User: The target is a (2Fe-2S)-binding protein from Myxococcota: MPTVTIVSLVPGDGPKTAECRLGDTLFDAGAKVSAGIDTACVGKGTCGLCRVKIVAGAEHLNPFTDEERKHLGNVYHITKVRLACRCKLTGDVTIAVVRKK

The starting design is a 93-residue minibinder: SALERAMRYIENEASSLDEMIDGIRELIIVVKRMRRRSRRSRARRLLKLGIRSLRDERRDVRRNMHELSVDKVRDRMDLAFDALDEVVALMNQ

Here is the predicted structure of the unmutated complex.
Amino acid sequence: MPTVTIVSLVPGDGPKTAECRLGDTLFDAGAKVSAGIDTACVGKGTCGLCRVKIVAGAEHLNPFTDEERKHLGNVYHITKVRLACRCKLTGDVTIAVVRKK
Amino acid sequence: SALERAMRYIENEASSLDEMIDGIRELIIVVKRMRRRSRRSRARRLLKLGIRSLRDERRDVRRNMHELSVDKVRDRMDLAFDALDEVVALMNQ
């Protein structure tokens, strides 16, 4: 079963872990542990708000999708930011939730 | 700094897609200069990827001006700014 580790960038906060099923999304993982991943479309992929940074395990996710490119543009390989609802698990992944300024 | 000025232009001053394209071009120049001066191999790799990403974004904006808004491009660039700030922090380690 893939395990998603969700780290906090806030000092003093501990990481959260979610046990997931193959094919679950990173959005599903965040919801299981109340990680606070933003959304307006509730995982439907249309709002572009479910932003997470891939800290480790990117090889256990599907490639960057056209939907993600529409919202995030062409800067993704320097940002490491993806849309959690478009990332499907095949193994362990570590993420951080992206907050807007 | 030159990076901060380039980022501020895109963030606060650019008001058309042509100005965004110009702002991205200026940012690419600054990031290239940063890469030439960096002694950290990881920072140099990240800056190389950043230059490529920024060139691709500039090209995409130019090709799709009729489909994009200034606010959409600014939102995409805000993500890049956070990443560049992280590379600067890495360079200072």

Where do they meet?

Advisor: Binder helices 3 and 4 lie against the target's stretch from Lys70 to Thr79, which includes the Gly73–Asn74–Val75 loop. Acidic binder residues also pair with target Arg51, Lys53, Lys100 and Lys101. All structures and effects here are computed, from comparisons of modelled interfaces, and none is measured.

User: What does L54F/M65R/R76T do? Binder Arg76 hydrogen-bonds to the target's Lys70 backbone and rests against Leu72 and Gly73. Leu54 grazes target Val75, and Met65 has no stable contact.

Advisor: This candidate is predicted to bind more tightly and becomes the baseline. Thr76 sits against target Val75, while Phe54 and Arg65 have no lasting partners, and binder Ala83 loses target Thr79. A short, branched side chain may suit the valine, though the three mutations share the credit.

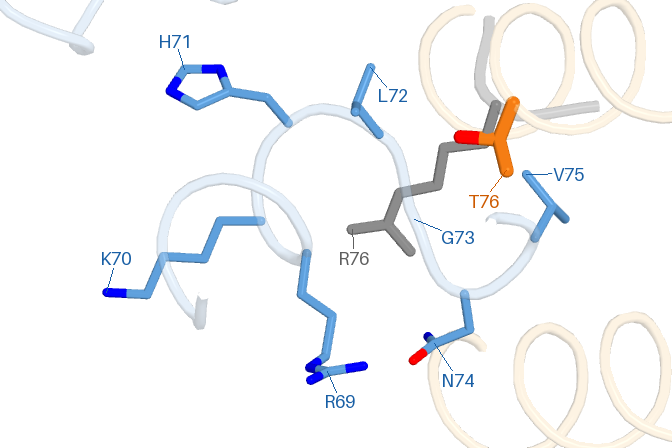
R76T near target Lys70 to Val75, with the old side chain gray, the new one orange and target residues blue. Here and below, any dashes link polar atoms that lie close in one sampled model; the description keeps to bonds found in a majority of the models.

User: And S53Q/D56E/D82E? Ser53 touches target Val75, Asp56 touches target Asn74, and Asp82 has no stable partner in this baseline.

Advisor: Predicted binding is weaker. Gln53 hydrogen-bonds to the target backbone at Asn74, Tyr76 and His77, Glu56 still meets Asn74, and Glu82 brushes Lys101. Binder Phe54 gains target Ile78 as Ala83 loses it. The added hydrogen bonds bring no net benefit, and the contacts do not show why.

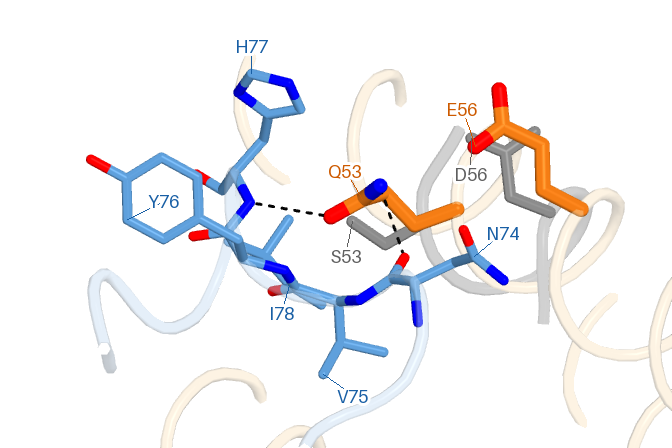
S53Q and D56E beside target Asn74 to Ile78.

User: What about R52W/D75N/L79V? Arg52 hydrogen-bonds to target His77, Asp75 currently lacks a steady partner, and Leu79 lightly touches target Arg51, Leu72, Thr79 and Val98.

Advisor: It is also predicted to bind more weakly. Trp52 and Asn75 make no lasting contact, and Val79 meets only target Thr79. Losing the His77 bond, a negative charge or leucine's reach could each contribute.

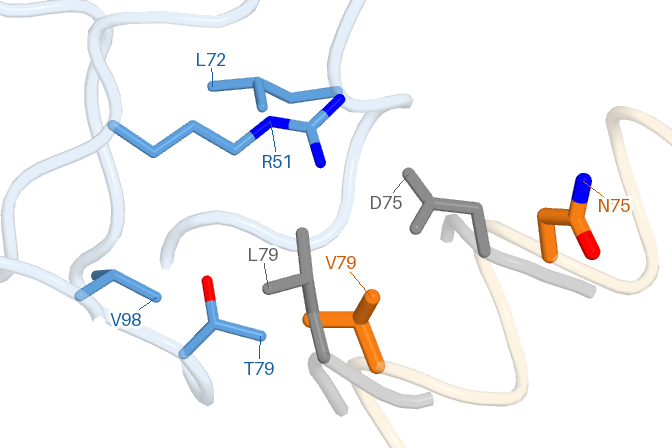
L79V and D75N with target Arg51, Leu72, Thr79 and Val98.

User: How does D56N/E57M/K72Q fare? Asp56 touches target Asn74, Glu57 hydrogen-bonds to that residue's side chain and backbone, and Lys72 bonds to the backbone of target His71.

Advisor: It is predicted to bind far more weakly, with no reliable placement from which to read contacts. Methionine cannot reproduce glutamate's hydrogen bonds, which is one plausible cause, but two other charges vanish too.

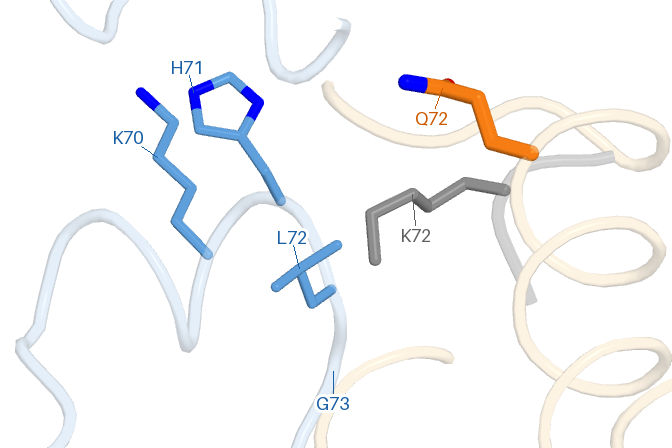
K72Q next to target Lys70 to Gly73.

User: Consider G50A/S53A/A83E. Gly50 grazes target Ile78, Ala83 lies against it, and Ser53 meets target Val75.

Advisor: The prediction is weaker binding. Ala50 and Ala53 keep much the same contacts, and binder Phe54 reaches target Ile78. Glu83 touches target Thr79 and forms a salt bridge with Lys53, while binder Glu86 loses its bridge to that lysine. The candidate may simply trade one ion pair for another while giving up alanine's nonpolar contact.

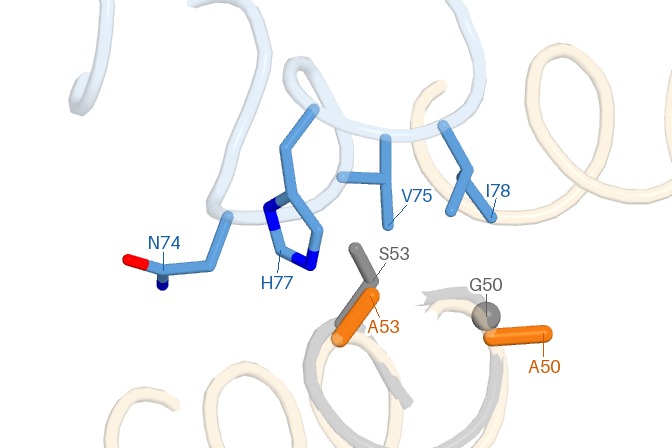
S53A and G50A near target Asn74, Val75, His77 and Ile78.

User: What happens with R52K/S53P/D78E? Arg52 bonds to target His77, Ser53 rests on target Val75, and Asp78 has no regular contact.

Advisor: Binding is expected to be much weaker, and the complex is too uncertain to interpret. Proline lacks the backbone hydrogen that a helix needs, so it may distort helix 3 just where it meets the target.

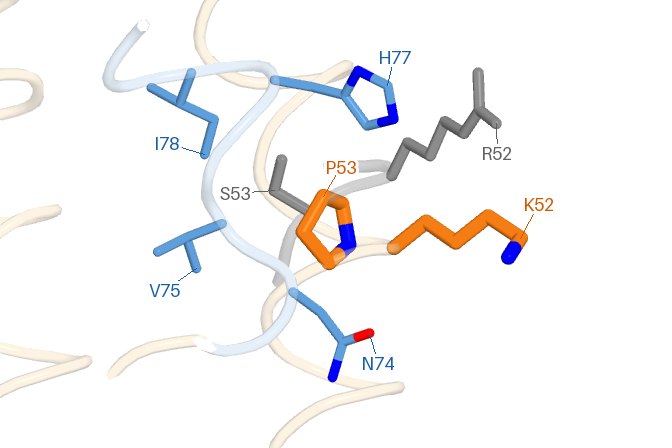
S53P and R52K facing target Asn74, Val75, His77 and Ile78.

User: And L46I/D56H/L79S/A80V? Leu46 brushes target Ile78, Asp56 meets target Asn74, Leu79 has its light contacts around target Leu72, and Ala80 sits on target Val75.

Advisor: This one is predicted to bind far more weakly, without a dependable binding position. Serine removes nonpolar surface at 79, and valine may crowd the space at 80, but four simultaneous mutations leave the cause open.

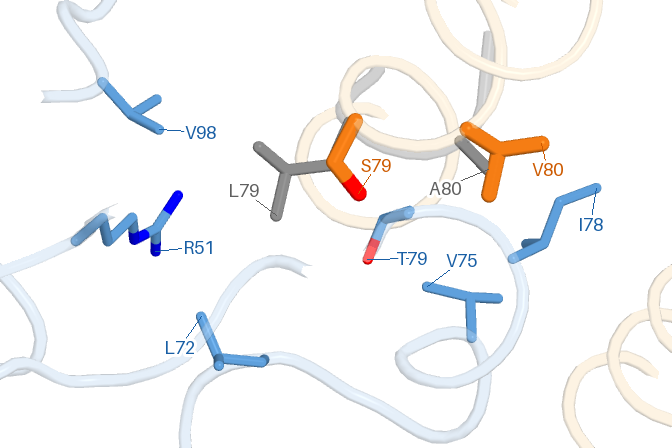
A80V and L79S with target Arg51, Leu72, Val75, Ile78, Thr79 and Val98.

User: What of E57D/A80F/L84W? Glu57 bonds to target Asn74, Ala80 touches target Val75, and Leu84 just reaches target Ile78.

Advisor: Predicted binding weakens sharply, and no trustworthy arrangement emerges. Aspartate keeps the charge but is one carbon shorter, so it may fall short of Asn74. Two large rings could also hold helix 4 away from the target.

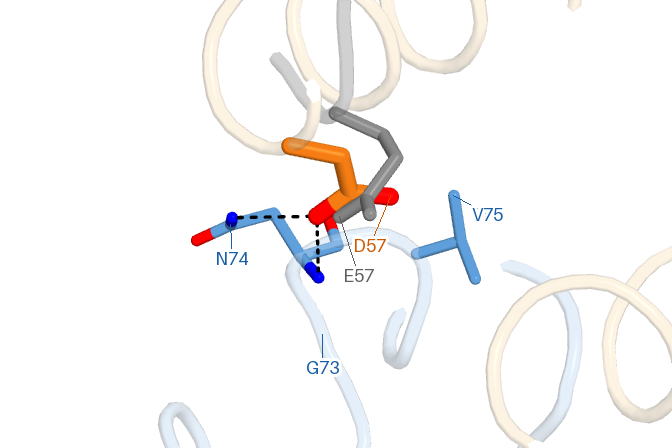
E57D beside target Gly73, Asn74 and Val75.

User: How about R52L/E57W/L79Y? Arg52 and Glu57 hydrogen-bond to target His77 and Asn74, respectively, while Leu79 skims target Leu72 and its surroundings.

Advisor: It is predicted to bind much more weakly, and its placement is unresolved. Leucine cannot make the His77 bond, and tryptophan cannot accept hydrogen bonds as glutamate does. Tyrosine may also be too bulky at 79.

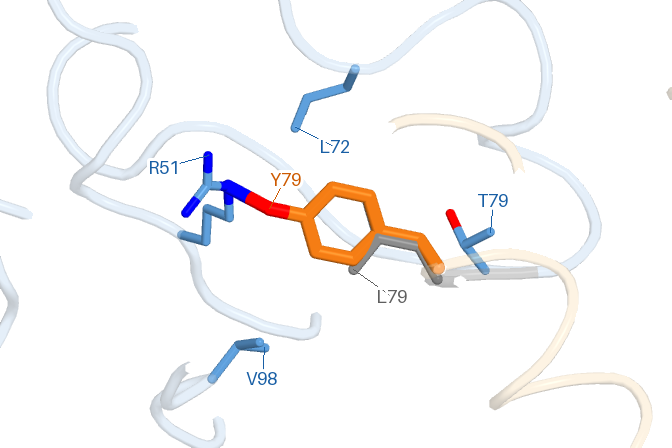
L79Y among target Arg51, Leu72, Thr79 and Val98.

User: What does L49M/E57D/K72R/L84E give? Leu49 lies on target His77, Glu57 bonds to target Asn74, Lys72 bonds to target His71, and Leu84 grazes target Ile78.

Advisor: Far weaker predicted binding, again with no interpretable complex. Shortening Glu57 is a recurring suspect, although a new charge near nonpolar Ile78 might also be costly. None of these mutations can be judged alone.

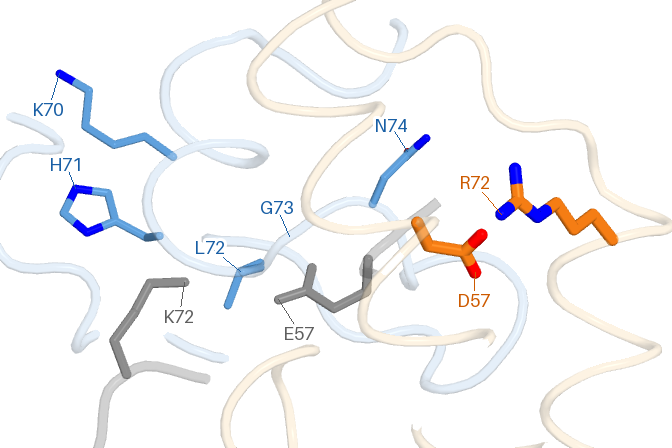
E57D and K72R along target Lys70 to Asn74.

User: And L46I/S53T/T76S/A83Q? Ser53 and Thr76 both touch target Val75. Ala83 rests on target Ile78, which Leu46 only brushes.

Advisor: The candidate is predicted to bind far more weakly, and its contacts cannot be assigned. Serine at 76 removes a methyl group near Val75, while glutamine at 83 puts a longer polar chain near Ile78. Either might disturb the fit.

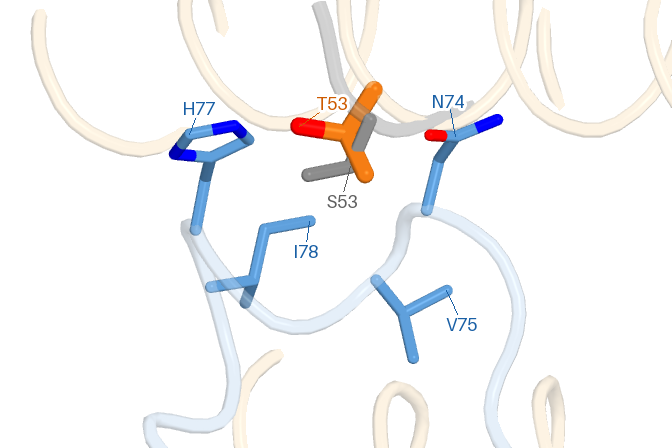
S53T near target Asn74, Val75, His77 and Ile78.

User: What about L46I/E57T/D75W? Leu46 skims target Ile78, Glu57 bonds to target Asn74, and Asp75 has no consistent partner.

Advisor: Much weaker binding is predicted, with no settled placement. Threonine probably lacks glutamate's reach toward Asn74. L46I has now appeared in three such candidates, so it is suspect as well, though never isolated.

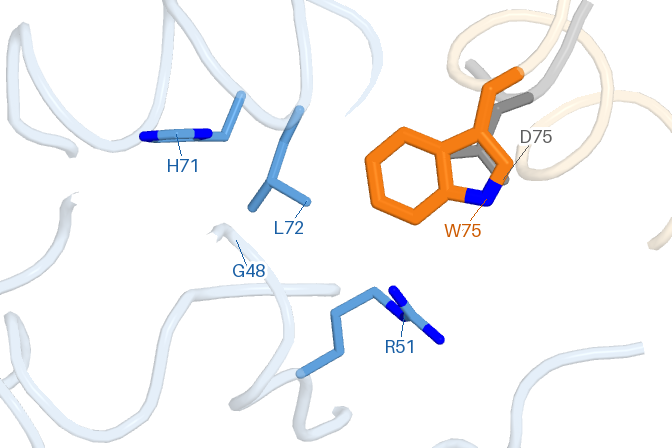
D75W with target Gly48, Arg51, His71 and Leu72.

User: How does R40S/S53T/K72R fare? Arg40 lies in a loop with no steady target contact, Ser53 touches target Val75, and Lys72 bonds to the target's His71 backbone.

Advisor: It is predicted to bind far more tightly and becomes the baseline. Thr53 touches both target Val75 and Ile78, Arg72 bonds to the target's Lys70 backbone, and Ser40 has no stable partner. Binder Leu49 and Phe54 gain target Ile78, Ala83 shifts from Ile78 to Thr79, and Asp56 loses Asn74.

Better coverage of Ile78 may help. S53T and K72R each appeared earlier in candidates with much weaker predicted binding, so the accompanying mutations evidently matter.

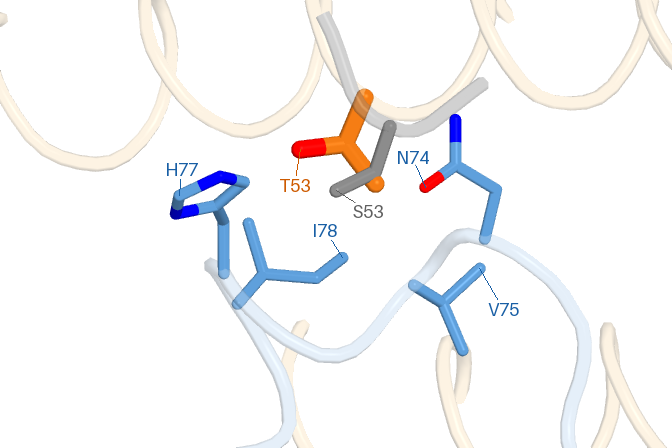
S53T alongside target Asn74, Val75, His77 and Ile78.

User: From there, what does L49Y/D75Y/T76N do? Leu49 touches target His77 and Ile78, and Asp75 now pairs with target Arg51. Thr76 bonds to the target's Leu72 backbone and nestles against Leu72, Gly73 and Val75.

Advisor: Predicted binding becomes far weaker, with no credible pose. Tyrosine at 75 cannot form the salt bridge, and asparagine lacks threonine's methyl group, so both charge pairing and close fit may suffer.

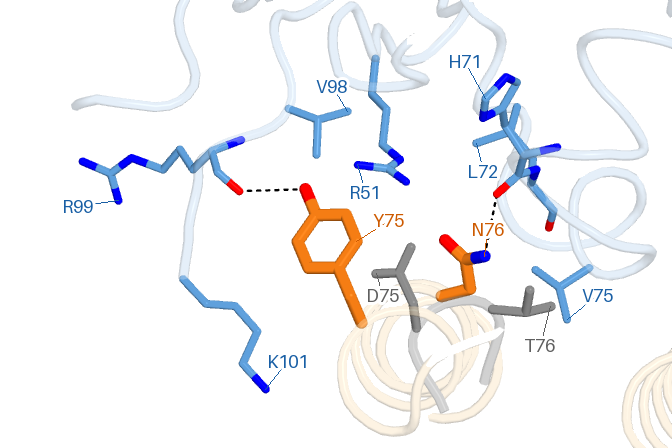
T76N and D75Y with target Arg51, His71, Leu72, Val75, Val98, Arg99 and Lys101.

User: And T53F/E57D/D75P/A80S? Thr53 touches target Val75 and Ile78, Glu57 bonds to the target's Asn74 backbone, Asp75 pairs with target Arg51, and Ala80 meets target Val75.

Advisor: It is predicted to bind much more weakly, and its position is uncertain. Proline removes the salt bridge and may disrupt helix 4, while phenylalanine could crowd Val75. The shorter Asp57 is present again.

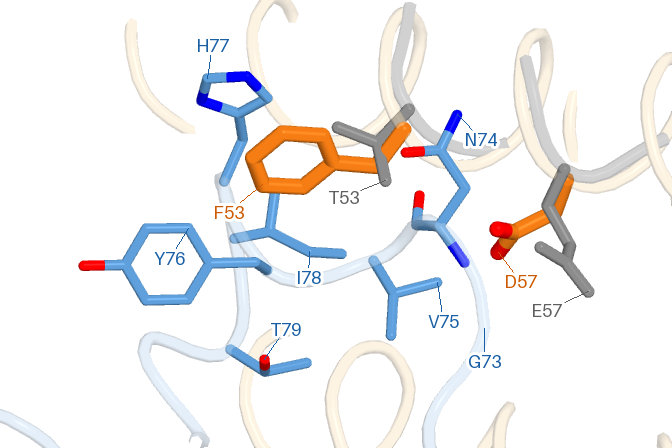
T53F and E57D near target Gly73 to Thr79, with the variant overlaid on the earlier design's pose.

User: What happens with D60L/R72S/A80L/E86W? Asp60 grazes target Asn74, Arg72 bonds to the target's Lys70 backbone, Ala80 touches target Val75, and Glu86 pairs with target Lys53.

Advisor: Binding is expected to be far weaker, and the contacts are unresolved. The Lys53 salt bridge is no longer possible, serine probably cannot reach Lys70, and leucine may overfill the space at 80.

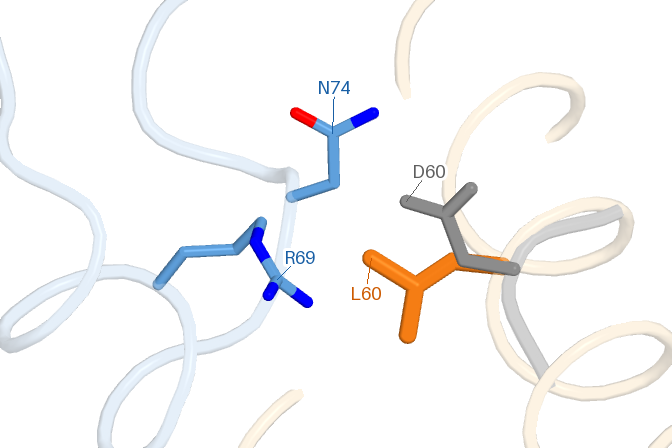
D60L near target Arg69 and Asn74, with the variant overlaid on the earlier design's pose.

User: Consider L49K/R72E/L79Y. Leu49 lies against target His77 and Ile78, Arg72 bonds to the target's Lys70 backbone, and Leu79 now touches target Val81.

Advisor: This is predicted to bind far more weakly, with no convincing placement. Glutamate cannot donate a hydrogen bond to a backbone carbonyl as arginine can. Charge beside Ile78 and bulk at 79 are other possible costs.

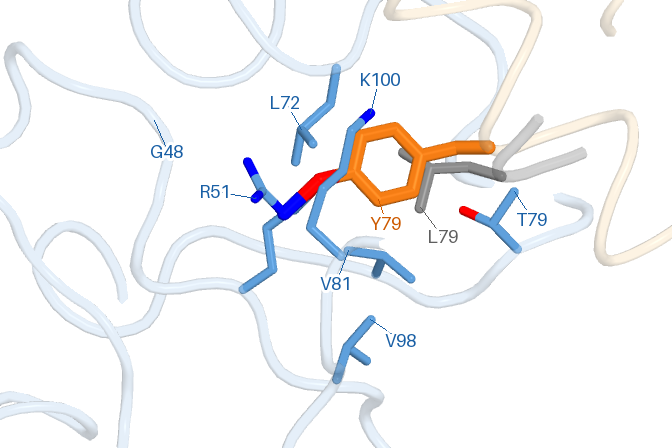
L79Y with target Gly48, Arg51, Leu72, Thr79, Val81, Val98 and Lys100.

User: What about G50A/T53S/M77L/V87I? Gly50 brushes target Ile78, Thr53 touches target Val75 and Ile78, and Met77 and Val87 have no steady target contacts.

Advisor: It is predicted to bind more tightly and becomes the baseline. Ala50 rests on target Ile78, Ser53 keeps Val75, and Leu77 and Ile87 still lack partners. Binder Asp56 and Glu57 regain contacts with target Asn74, and Ala83 regains Ile78, while Leu49 loses His77 and Ile78.

Alanine may steady helix 3 and fill a small gap. However, G50A also appeared in a candidate with weaker predicted binding, so the gain belongs to the combination.

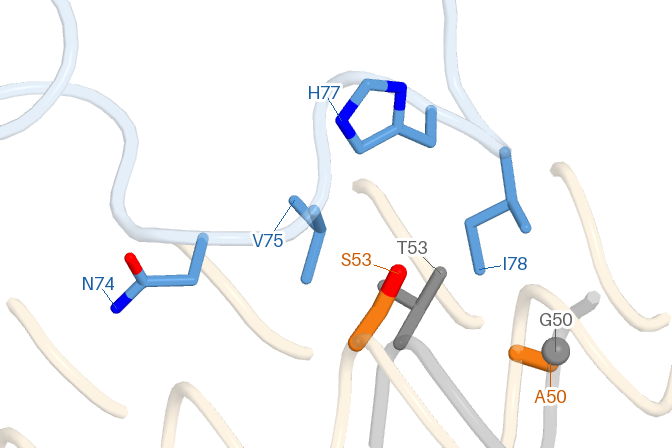
T53S and G50A beside target Asn74, Val75, His77 and Ile78.

User: Which design is best overall?

Advisor: That last candidate, which has a confidently modelled interface and is predicted to bind far more tightly than the start. It carries R40S/G50A/L54F/M65R/K72R/R76T/M77L/V87I, with position 53 back to serine.

Its sequence is: SALERAMRYIENEASSLDEMIDGIRELIIVVKRMRRRSRSSRARRLLKLAIRSFRDERRDVRRNRHELSVDRVRDTLDLAFDALDEIVALMNQ

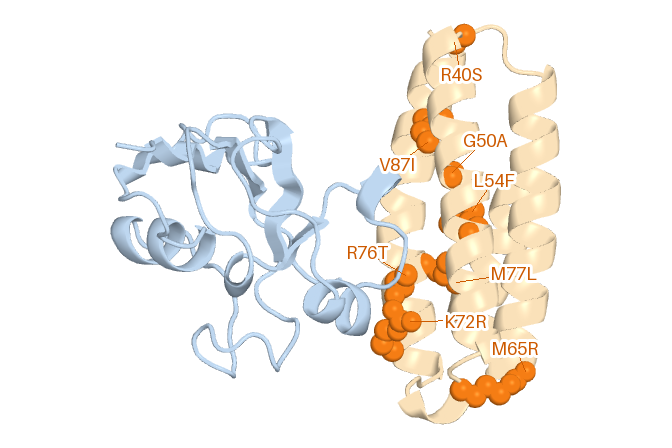
The whole final complex, with the target pale blue, the binder pale orange and side chains that differ from the start as orange spheres.

User: What does this target want from a binder?

Advisor: The predictions favor compact side chains around target Val75: serine or threonine at binder position 53, threonine at 76 and alanine at 80. Target Ile78 is covered by nonpolar Ala50, Phe54 and Ala83, and binder Leu79 rests on target Val81.

Around that center, they favor Glu57 hydrogen-bonding to target Asn74, supported by Asp56 and Asp60. Binder Asp75, Asp82 and Glu86 supply negative charges for target Arg51, Lys101 and Lys53, respectively. Arginine at 52 and a long basic side chain at 72 also persist in every improved candidate, although neither is among the final design's main contacts.

The predictions disfavor replacing Glu57, even with aspartate, as well as changing Leu79 or Ala80, putting proline in the contacting helices, and placing large rings at 53, 75, 79 or 80. Every mutation came with others, so these preferences are inferred from combinations.